# Nanobody mutations against an HTH cro/C1-type domain-containing protein

The target is an HTH cro/C1-type domain-containing protein from Gammaproteobacteria.

Target sequence: MELKIKSVQQLGQLSRAVRKSQGLDQTTAAIFSGSAKNFVSQFENGKSSVEIGRVFDLLENLGVELSVNVSVPIDPENKEKLLKSLDKLGFDV

Starting nanobody, numbered sequentially along the chain: QVQLQESGGGLVQAGGSLRLSCAASGSTSGIVRMGWYRQAPGKEREQVAGIRDTGRIRYADSVKGRFTISRDNDTVYLQMNSLKPEDTAVYYCAALKRNDDNPHRLSAYWGQGTQVTVSS

A model of the two together, with the target as the first chain:
Amino acid sequence: MELKIKSVQQLGQLSRAVRKSQGLDQTTAAIFSGSAKNFVSQFENGKSSVEIGRVFDLLENLGVELSVNVSVPIDPENKEKLLKSLDKLGFDV
Amino acid sequence: QVQLQESGGGLVQAGGSLRLSCAASGSTSGIVRMGWYRQAPGKEREQVAGIRDTGRIRYADSVKGRFTISRDNDTVYLQMNSLKPEDTAVYYCAALKRNDDNPHRLSAYWGQGTQVTVSS
Repeated sequence: MELKIKSVQQLGQLSRAVRKSQGLDQTTAAIFSGSAKNFVSQFENGKSSVEIGRVFDLLENLGVELSVNVSVPIDPENKEKLLKSLDKLGFDV
Repeated sequence: QVQLQESGGGLVQAGGSLRLSCAASGSTSGIVRMGWYRQAPGKEREQVAGIRDTGRIRYADSVKGRFTISRDNDTVYLQMNSLKPEDTAVYYCAALKRNDDNPHRLSAYWGQGTQVTVSS
């Protein structure tokens, strides 16, 4: 399923729900993602200053995939330059 | 149920190498993660290296460039090079597996641990 995430707090709530649905406690989820239990607890409770690398590690272990929609208006010339740069970086544009 | 058996631990001098092995047996279908963890006296257990069913690998910063994890079916290995006294710990193999009766749920399995001692 695809969900729109608007904050770190909302992402933490999603992470908790997915973890619980899989029968994992915080300690097990932390261990297998290379983090401390306190990190998982703080993230799930909406701490905004979490390390994003640890968030990606945890979410990947839970099977949560992140995607980004870039919807800012861009003039045609700059849009073409952006798409070329993204393609060169390996994004599927 | 899964049984995990570690081997390859022991005493080694600083700068030396060891290779740990962990064989999974029993109902091993549905293992989605395997990895190595360690616990030194008075410290919390920490991840050393992990490998997923997709082949993606992660290392603790303290071991990057020195340790290499690999997997061959239900056996996972840890090649430990350039060992330091700080690497002294009990090393545990762990696996995360989808439950046979309910594949939406996951269970963790742990080995008994193997001692690695690095003398100066």

All structures and binding outcomes described here come from computation, not from experiment.

## Round 1. Position 95

Introducing A to W at position 95, in CDR3, greatly raises the binder's predicted affinity, and this variant becomes the working design. Like the alanine, the tryptophan only grazes target F32, so its own contacts do not explain the gain. Elsewhere, binder V32 and L96 now pack against target N61, and binder R98 hydrogen-bonds to target Q22. Binder R56 loses its packing against target E60, and R58 its salt bridge to that residue. The bulky ring may act indirectly, by repositioning the neighboring loops.

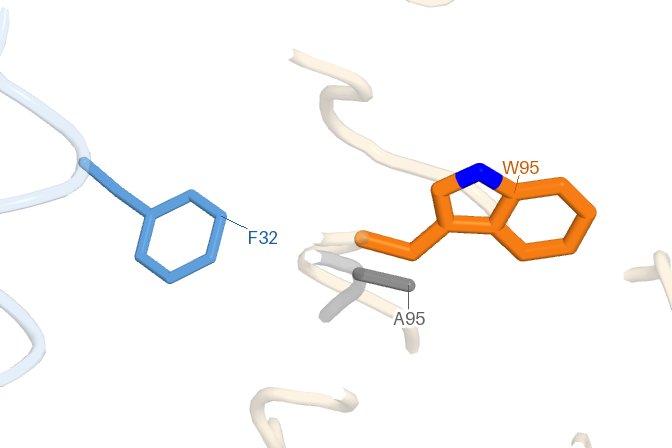
A to W at position 95 near target F32, with the old side chain in gray, the new one in orange and target residues in blue. Here and below, any dashes link polar atoms that lie close in one sampled model; only those that persist from model to model count as bonds in the text.

## Round 2. Position 106

In the variant with L to W at position 106, the modelled hold on the target is much weaker, and the leucine stays. This CDR3 residue forms a backbone-to-backbone hydrogen bond with target Q22 and packs against Q22 and L62. The variant has no reliable placement on the target, so its contacts cannot be assessed. Tryptophan may be too large to fit while the backbones remain paired.

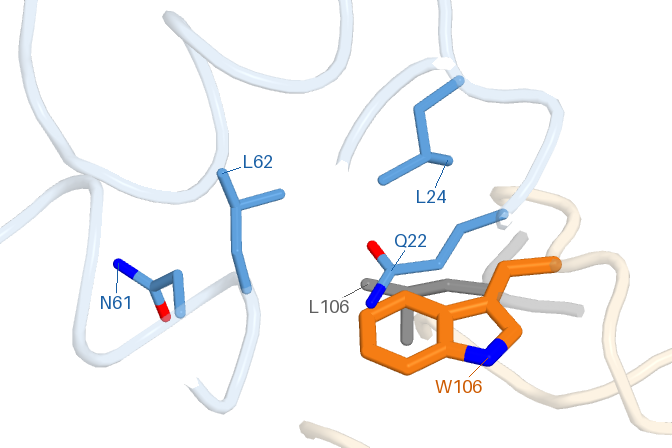
L to W at position 106, with target Q22, L24, N61 and L62.

## Round 3. Position 104

With H to F at position 104, binding holds steady in the model, and the working design is unchanged. The CDR3 histidine packs against target S21 and Q22 and hydrogen-bonds to the side chain and backbone of S21. Phenylalanine cannot form such bonds and only brushes these residues. The histidine's contacts therefore seem to add little, perhaps because water serves as an equally good partner.

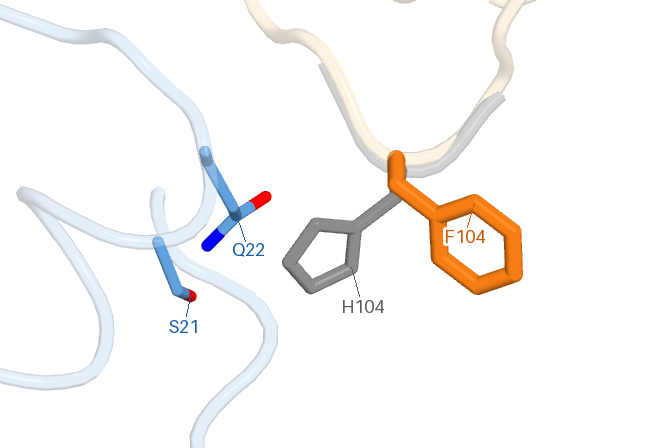
H to F at position 104, with target S21 and Q22.

## Round 4. Position 52

Introducing R to L at position 52, in CDR2, leaves predicted affinity about the same, and the mutation is not adopted. The arginine packs against target E60, forms a salt bridge with it and hydrogen-bonds to its backbone. Leucine retains only the packing. Binder R33 and R56 also pair with E60 in the working design, so the charge at position 52 may be redundant.

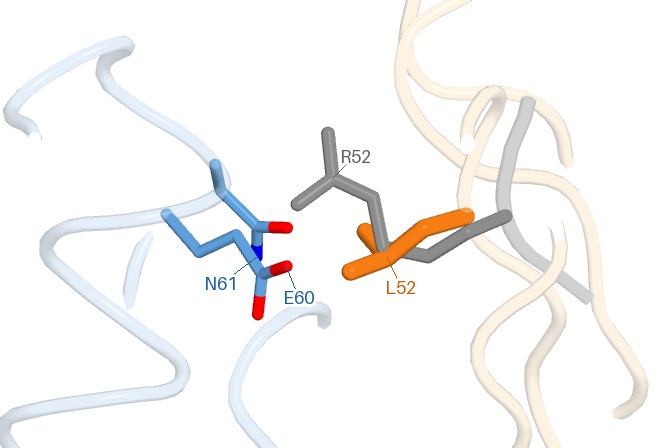
R to L at position 52, with target E60 and N61.

## Round 5. Position 32

In the variant with V to I at binder position 32, the computed hold on the target is essentially unchanged, and valine is retained. Either side chain packs against target N61 from CDR1. Both are nonpolar and branched near the backbone, and isoleucine's extra carbon apparently finds nothing useful to fill.

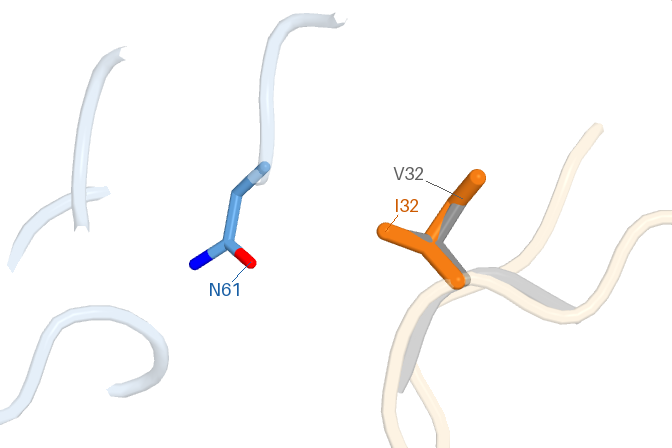
V to I at binder position 32, with target N61.

## Round 6. Positions 98 and 106

With R to Q at position 98 and L to I at position 106, modelled binding drops sharply, and neither mutation is kept. Both CDR3 residues engage target Q22 in the working design, R98 by a hydrogen bond and L106 by backbone pairing and packing. No credible complex emerges for the variant. Glutamine has a shorter reach than arginine, and isoleucine branches closer to the backbone than leucine. Either could disturb the grip on Q22, but their effects cannot be separated.

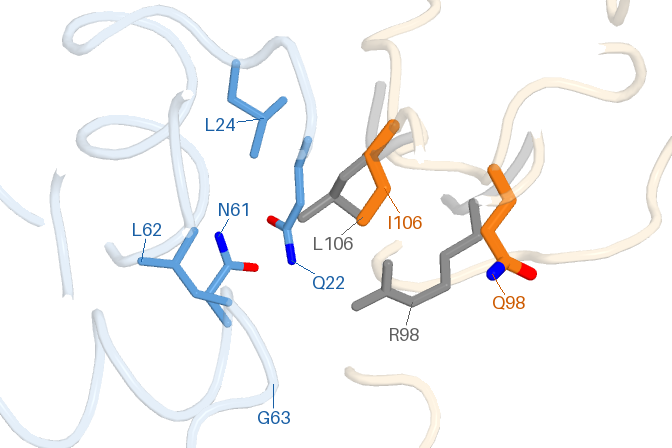
R to Q at position 98 and L to I at position 106, with target Q22, L24, N61, L62 and G63.

## Round 7. Position 96

Introducing L to F at position 96 greatly lowers predicted affinity, so the working design stands. The CDR3 leucine packs against target F32 and N61, whereas the phenylalanine variant cannot be positioned with confidence. Both side chains are hydrophobic, which suggests that shape matters here and that a wide, rigid ring fits poorly.

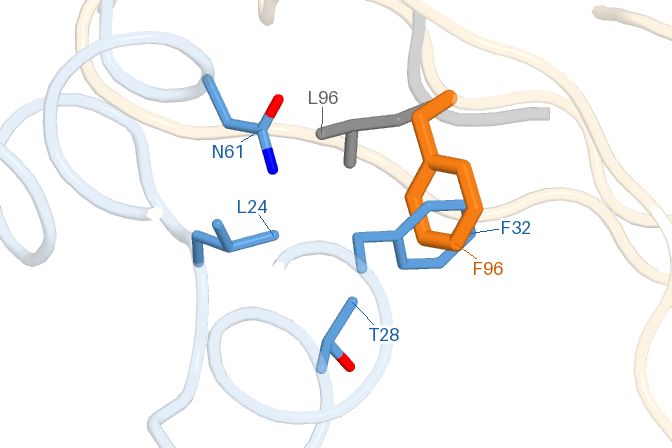
L to F at position 96, laid onto the earlier design's pose, with target L24, T28, F32 and N61.

## Round 8. Position 96

In the variant with L to R at position 96, the predicted hold is much weaker, and the mutation is discarded. Leucine's packing against target F32 and N61 gives way to an uncertain binding mode. Arginine would bring a long, charged side chain into a largely nonpolar contact, probably at a cost in both fit and lost hydration.

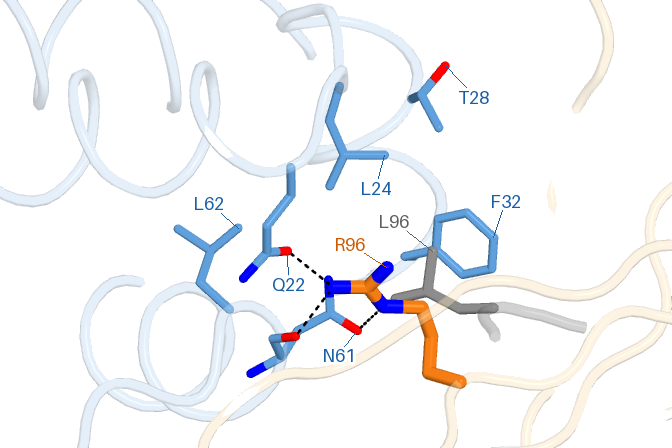
L to R at position 96, with target Q22, L24, T28, F32, N61 and L62.

## Round 9. Position 52

With R to Y at position 52, computed binding stays level, and arginine remains in the working design. Tyrosine gives up the salt bridge and backbone hydrogen bond to target E60. It packs against target E60 and N61 and hydrogen-bonds to N61 and the backbone of D57, while binder R56 gains a salt bridge to D57. These exchanges appear to balance, again suggesting that position 52 needs no charge.

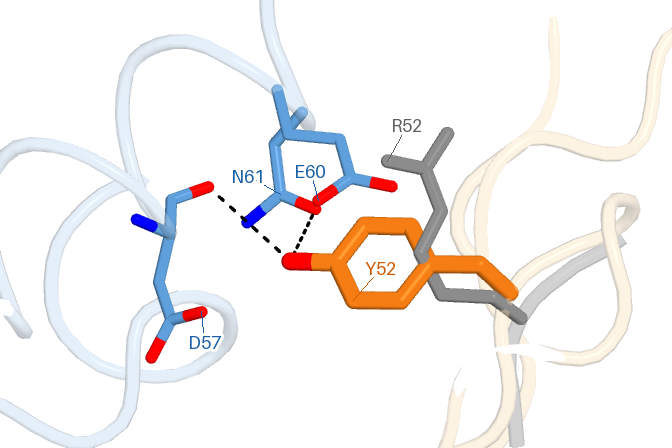
R to Y at position 52, with target D57, E60 and N61.

## Round 10. Positions 33 and 56

Introducing R to I at position 33 and R to K at position 56 raises predicted affinity, and both mutations enter the working design. In CDR1, R33 packs against target F32, hydrogen-bonds to its backbone and to N61, and forms a salt bridge with E60. Isoleucine keeps only the F32 packing. In CDR2, lysine preserves the salt bridge from position 56 to target E60, and R52 gains a hydrogen bond to target N61. A nonpolar side chain may suit the F32 ring better while easing the crowding of positive charges around E60, although neither mutation can be credited alone.

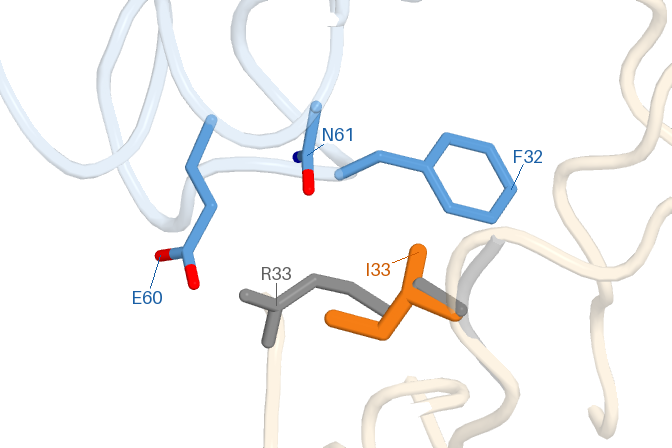
R to I at position 33, with target F32, E60 and N61.

## Round 11. Position 33

In the variant with I to H at position 33, the modelled hold on the target is weaker, so isoleucine stays. Both residues pack against target F32, and the contacts alone do not account for the loss. The flat, polar histidine ring may be costlier to bury against phenylalanine than an aliphatic group.

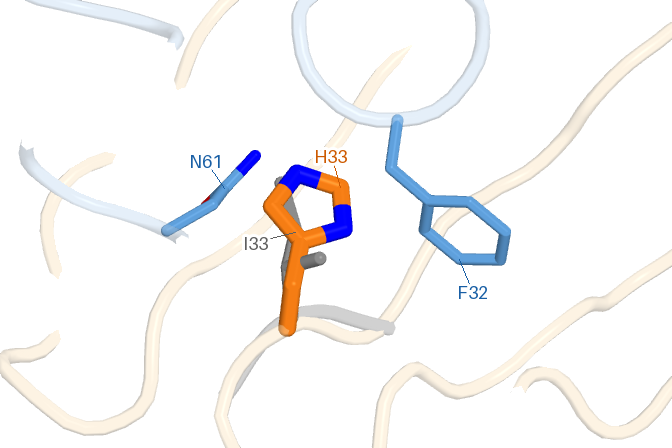
I to H at position 33, with target F32 and N61.

## Round 12. Position 52

With R to L at position 52, now alongside I33 and K56, predicted binding rises, and the variant becomes the working design. Leucine keeps the packing against target E60 but loses arginine's polar bonds to E60 and N61. Binder R58 takes on a similar role, gaining a salt bridge to E60 and hydrogen bonds to N61 and the backbone of D57. Binder L96 no longer packs against target N61, nor L106 against target L62.

The same mutation is neutral in round 4, so its effect appears to depend on the residues around it. In this setting, removing R52 may give R58 better access to the acidic patch.

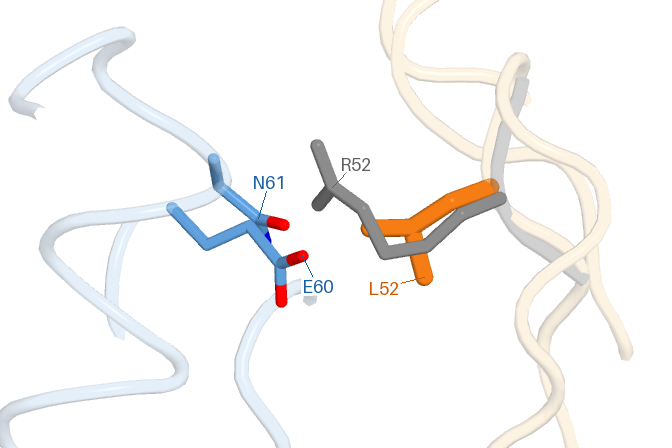
R to L at position 52, with target E60 and N61.

## Round 13. Positions 58 and 106

Introducing R to S at position 58 and L to W at position 106 sharply lowers predicted affinity, and both are rejected. In the working design, R58 of CDR2 forms salt bridges with target D57 and E60, while L106 pairs with the backbone of target Q22 and packs against Q22 and L24. The variant yields no dependable complex. Serine lacks arginine's charge and reach, but W106 alone causes a large predicted loss in round 2, so this result does not establish that R58 is essential.

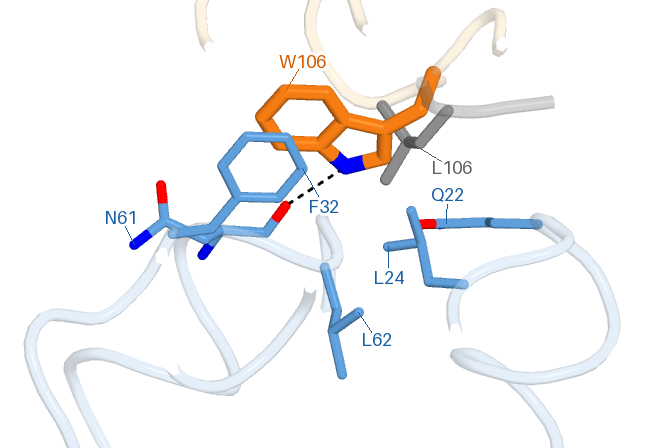
L to W at position 106, with target Q22, L24, F32, N61 and L62.

## Round 14. Position 52

In the variant with L to V at position 52, the computed hold is about the same, and leucine is kept. Valine still packs against target E60. Binder K56 gains a salt bridge to target D57, and R58 a hydrogen bond to the backbone of target F32, without a clear benefit. Modest packing seems sufficient at this position.

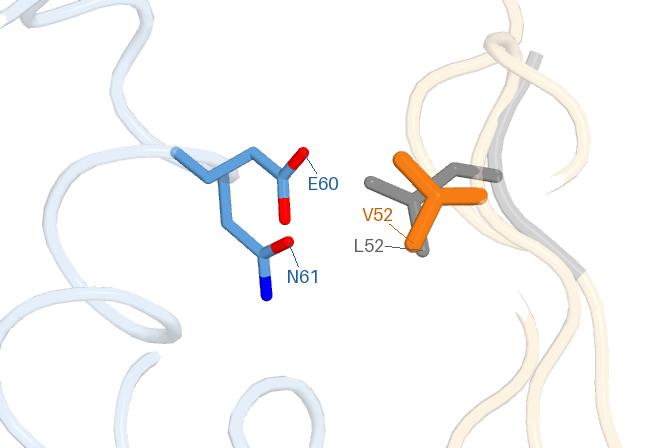
L to V at position 52, with target E60 and N61.

## Round 15. Positions 33 and 104

With I to H at position 33 and H to E at position 104, modelled binding drops, and the working design is retained. H33 packs against target F32 and adds hydrogen bonds to its backbone and to N61, and binder L96 regains its packing on N61. E104 loses the hydrogen bonds to target S21 and makes only marginal contact with S21 and Q22. Binder Q47, in the framework, loses its hydrogen bonds to the backbone of target F32 and G34, and R58 loses its bond to the D57 backbone. Given round 11, H33 could account for the decline, but the share of E104 is unresolved.

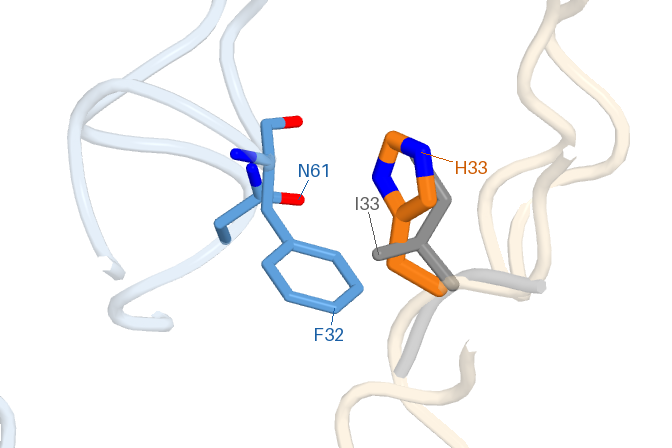
I to H at position 33, with target F32 and N61.

## Round 16. Position 96

Introducing L to N at position 96 greatly lowers predicted affinity, and the mutation is not carried forward. Leucine packs against target F32, while the asparagine variant has no well-defined placement. Asparagine is close to leucine in shape but polar. Together with the phenylalanine and arginine results, this suggests that the site needs both a suitable shape and a nonpolar surface.

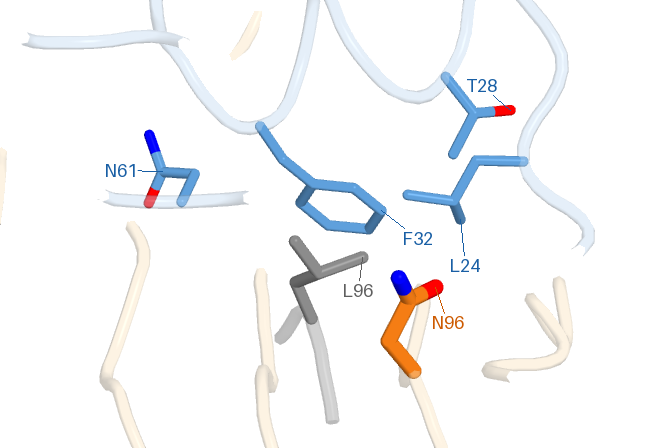
L to N at position 96, with target L24, T28, F32 and N61.

## Round 17. Positions 33 and 96

In the variant with I to T at position 33 and L to V at position 96, the predicted hold is much weaker, and neither mutation is adopted. Both original residues pack against target F32, and the variant cannot be placed reliably. Shortening them, and adding a hydroxyl at position 33, may leave the F32 ring poorly covered. The loss cannot be assigned to either mutation alone.

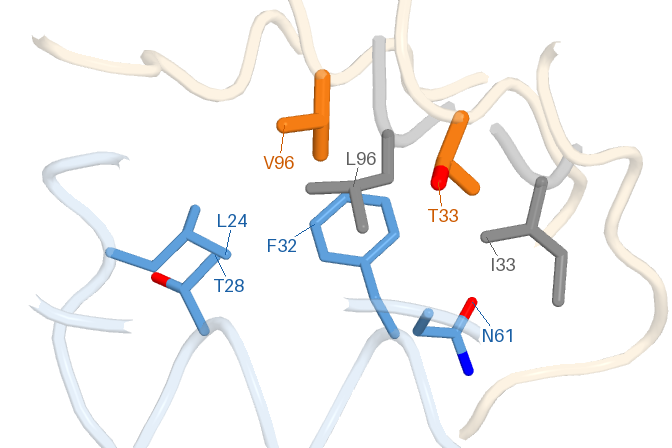
I to T at position 33 and L to V at position 96, with target L24, T28, F32 and N61.

## Final design and target preferences

The best design overall comes from round 12 and carries R to I at position 33, R to L at position 52, R to K at position 56 and A to W at position 95. It is predicted to bind far better than the starting nanobody, with moderate confidence in the modelled interface.

Final sequence: QVQLQESGGGLVQAGGSLRLSCAASGSTSGIVIMGWYRQAPGKEREQVAGILDTGKIRYADSVKGRFTISRDNDTVYLQMNSLKPEDTAVYYCAWLKRNDDNPHRLSAYWGQGTQVTVSS

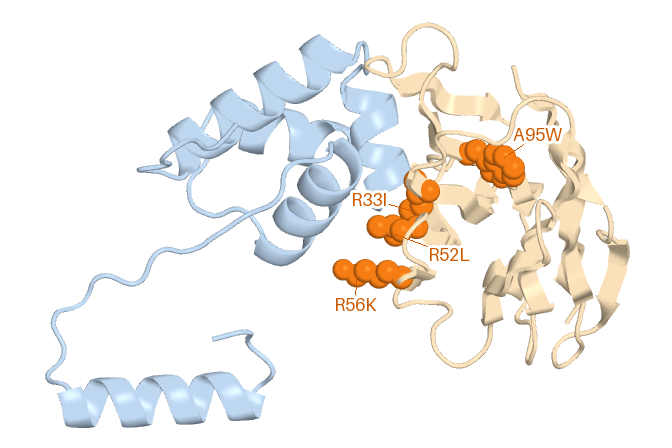
The final complex, with the target in pale blue, the binder in pale orange and side chains that differ from the start as orange spheres.

The predictions favor a close, nonpolar fit around the helical residues I31 and F32 of the target. Binder I33, A94, L96 and A108 pack against F32, and framework Y37 and W110 contact both residues. Position 96 favors leucine over phenylalanine, arginine or asparagine, and position 33 favors isoleucine over histidine. Tryptophan at position 95 gives the largest predicted gain, apparently indirectly.

At target Q22, the predictions favor preserving the backbone pairing and leucine side chain of binder L106. Tryptophan is best avoided there, as is the combination of Q98 and I106. Binder position 104 tolerates phenylalanine despite the loss of its hydrogen bonds to target S21.

At target D57 and E60, the favored design supplies positive charge from K56 and R58, with an aliphatic residue, leucine or valine, at position 52. Additional arginine at that position brings no predicted advantage, and across the interface extra polar contacts do not reliably improve predicted binding.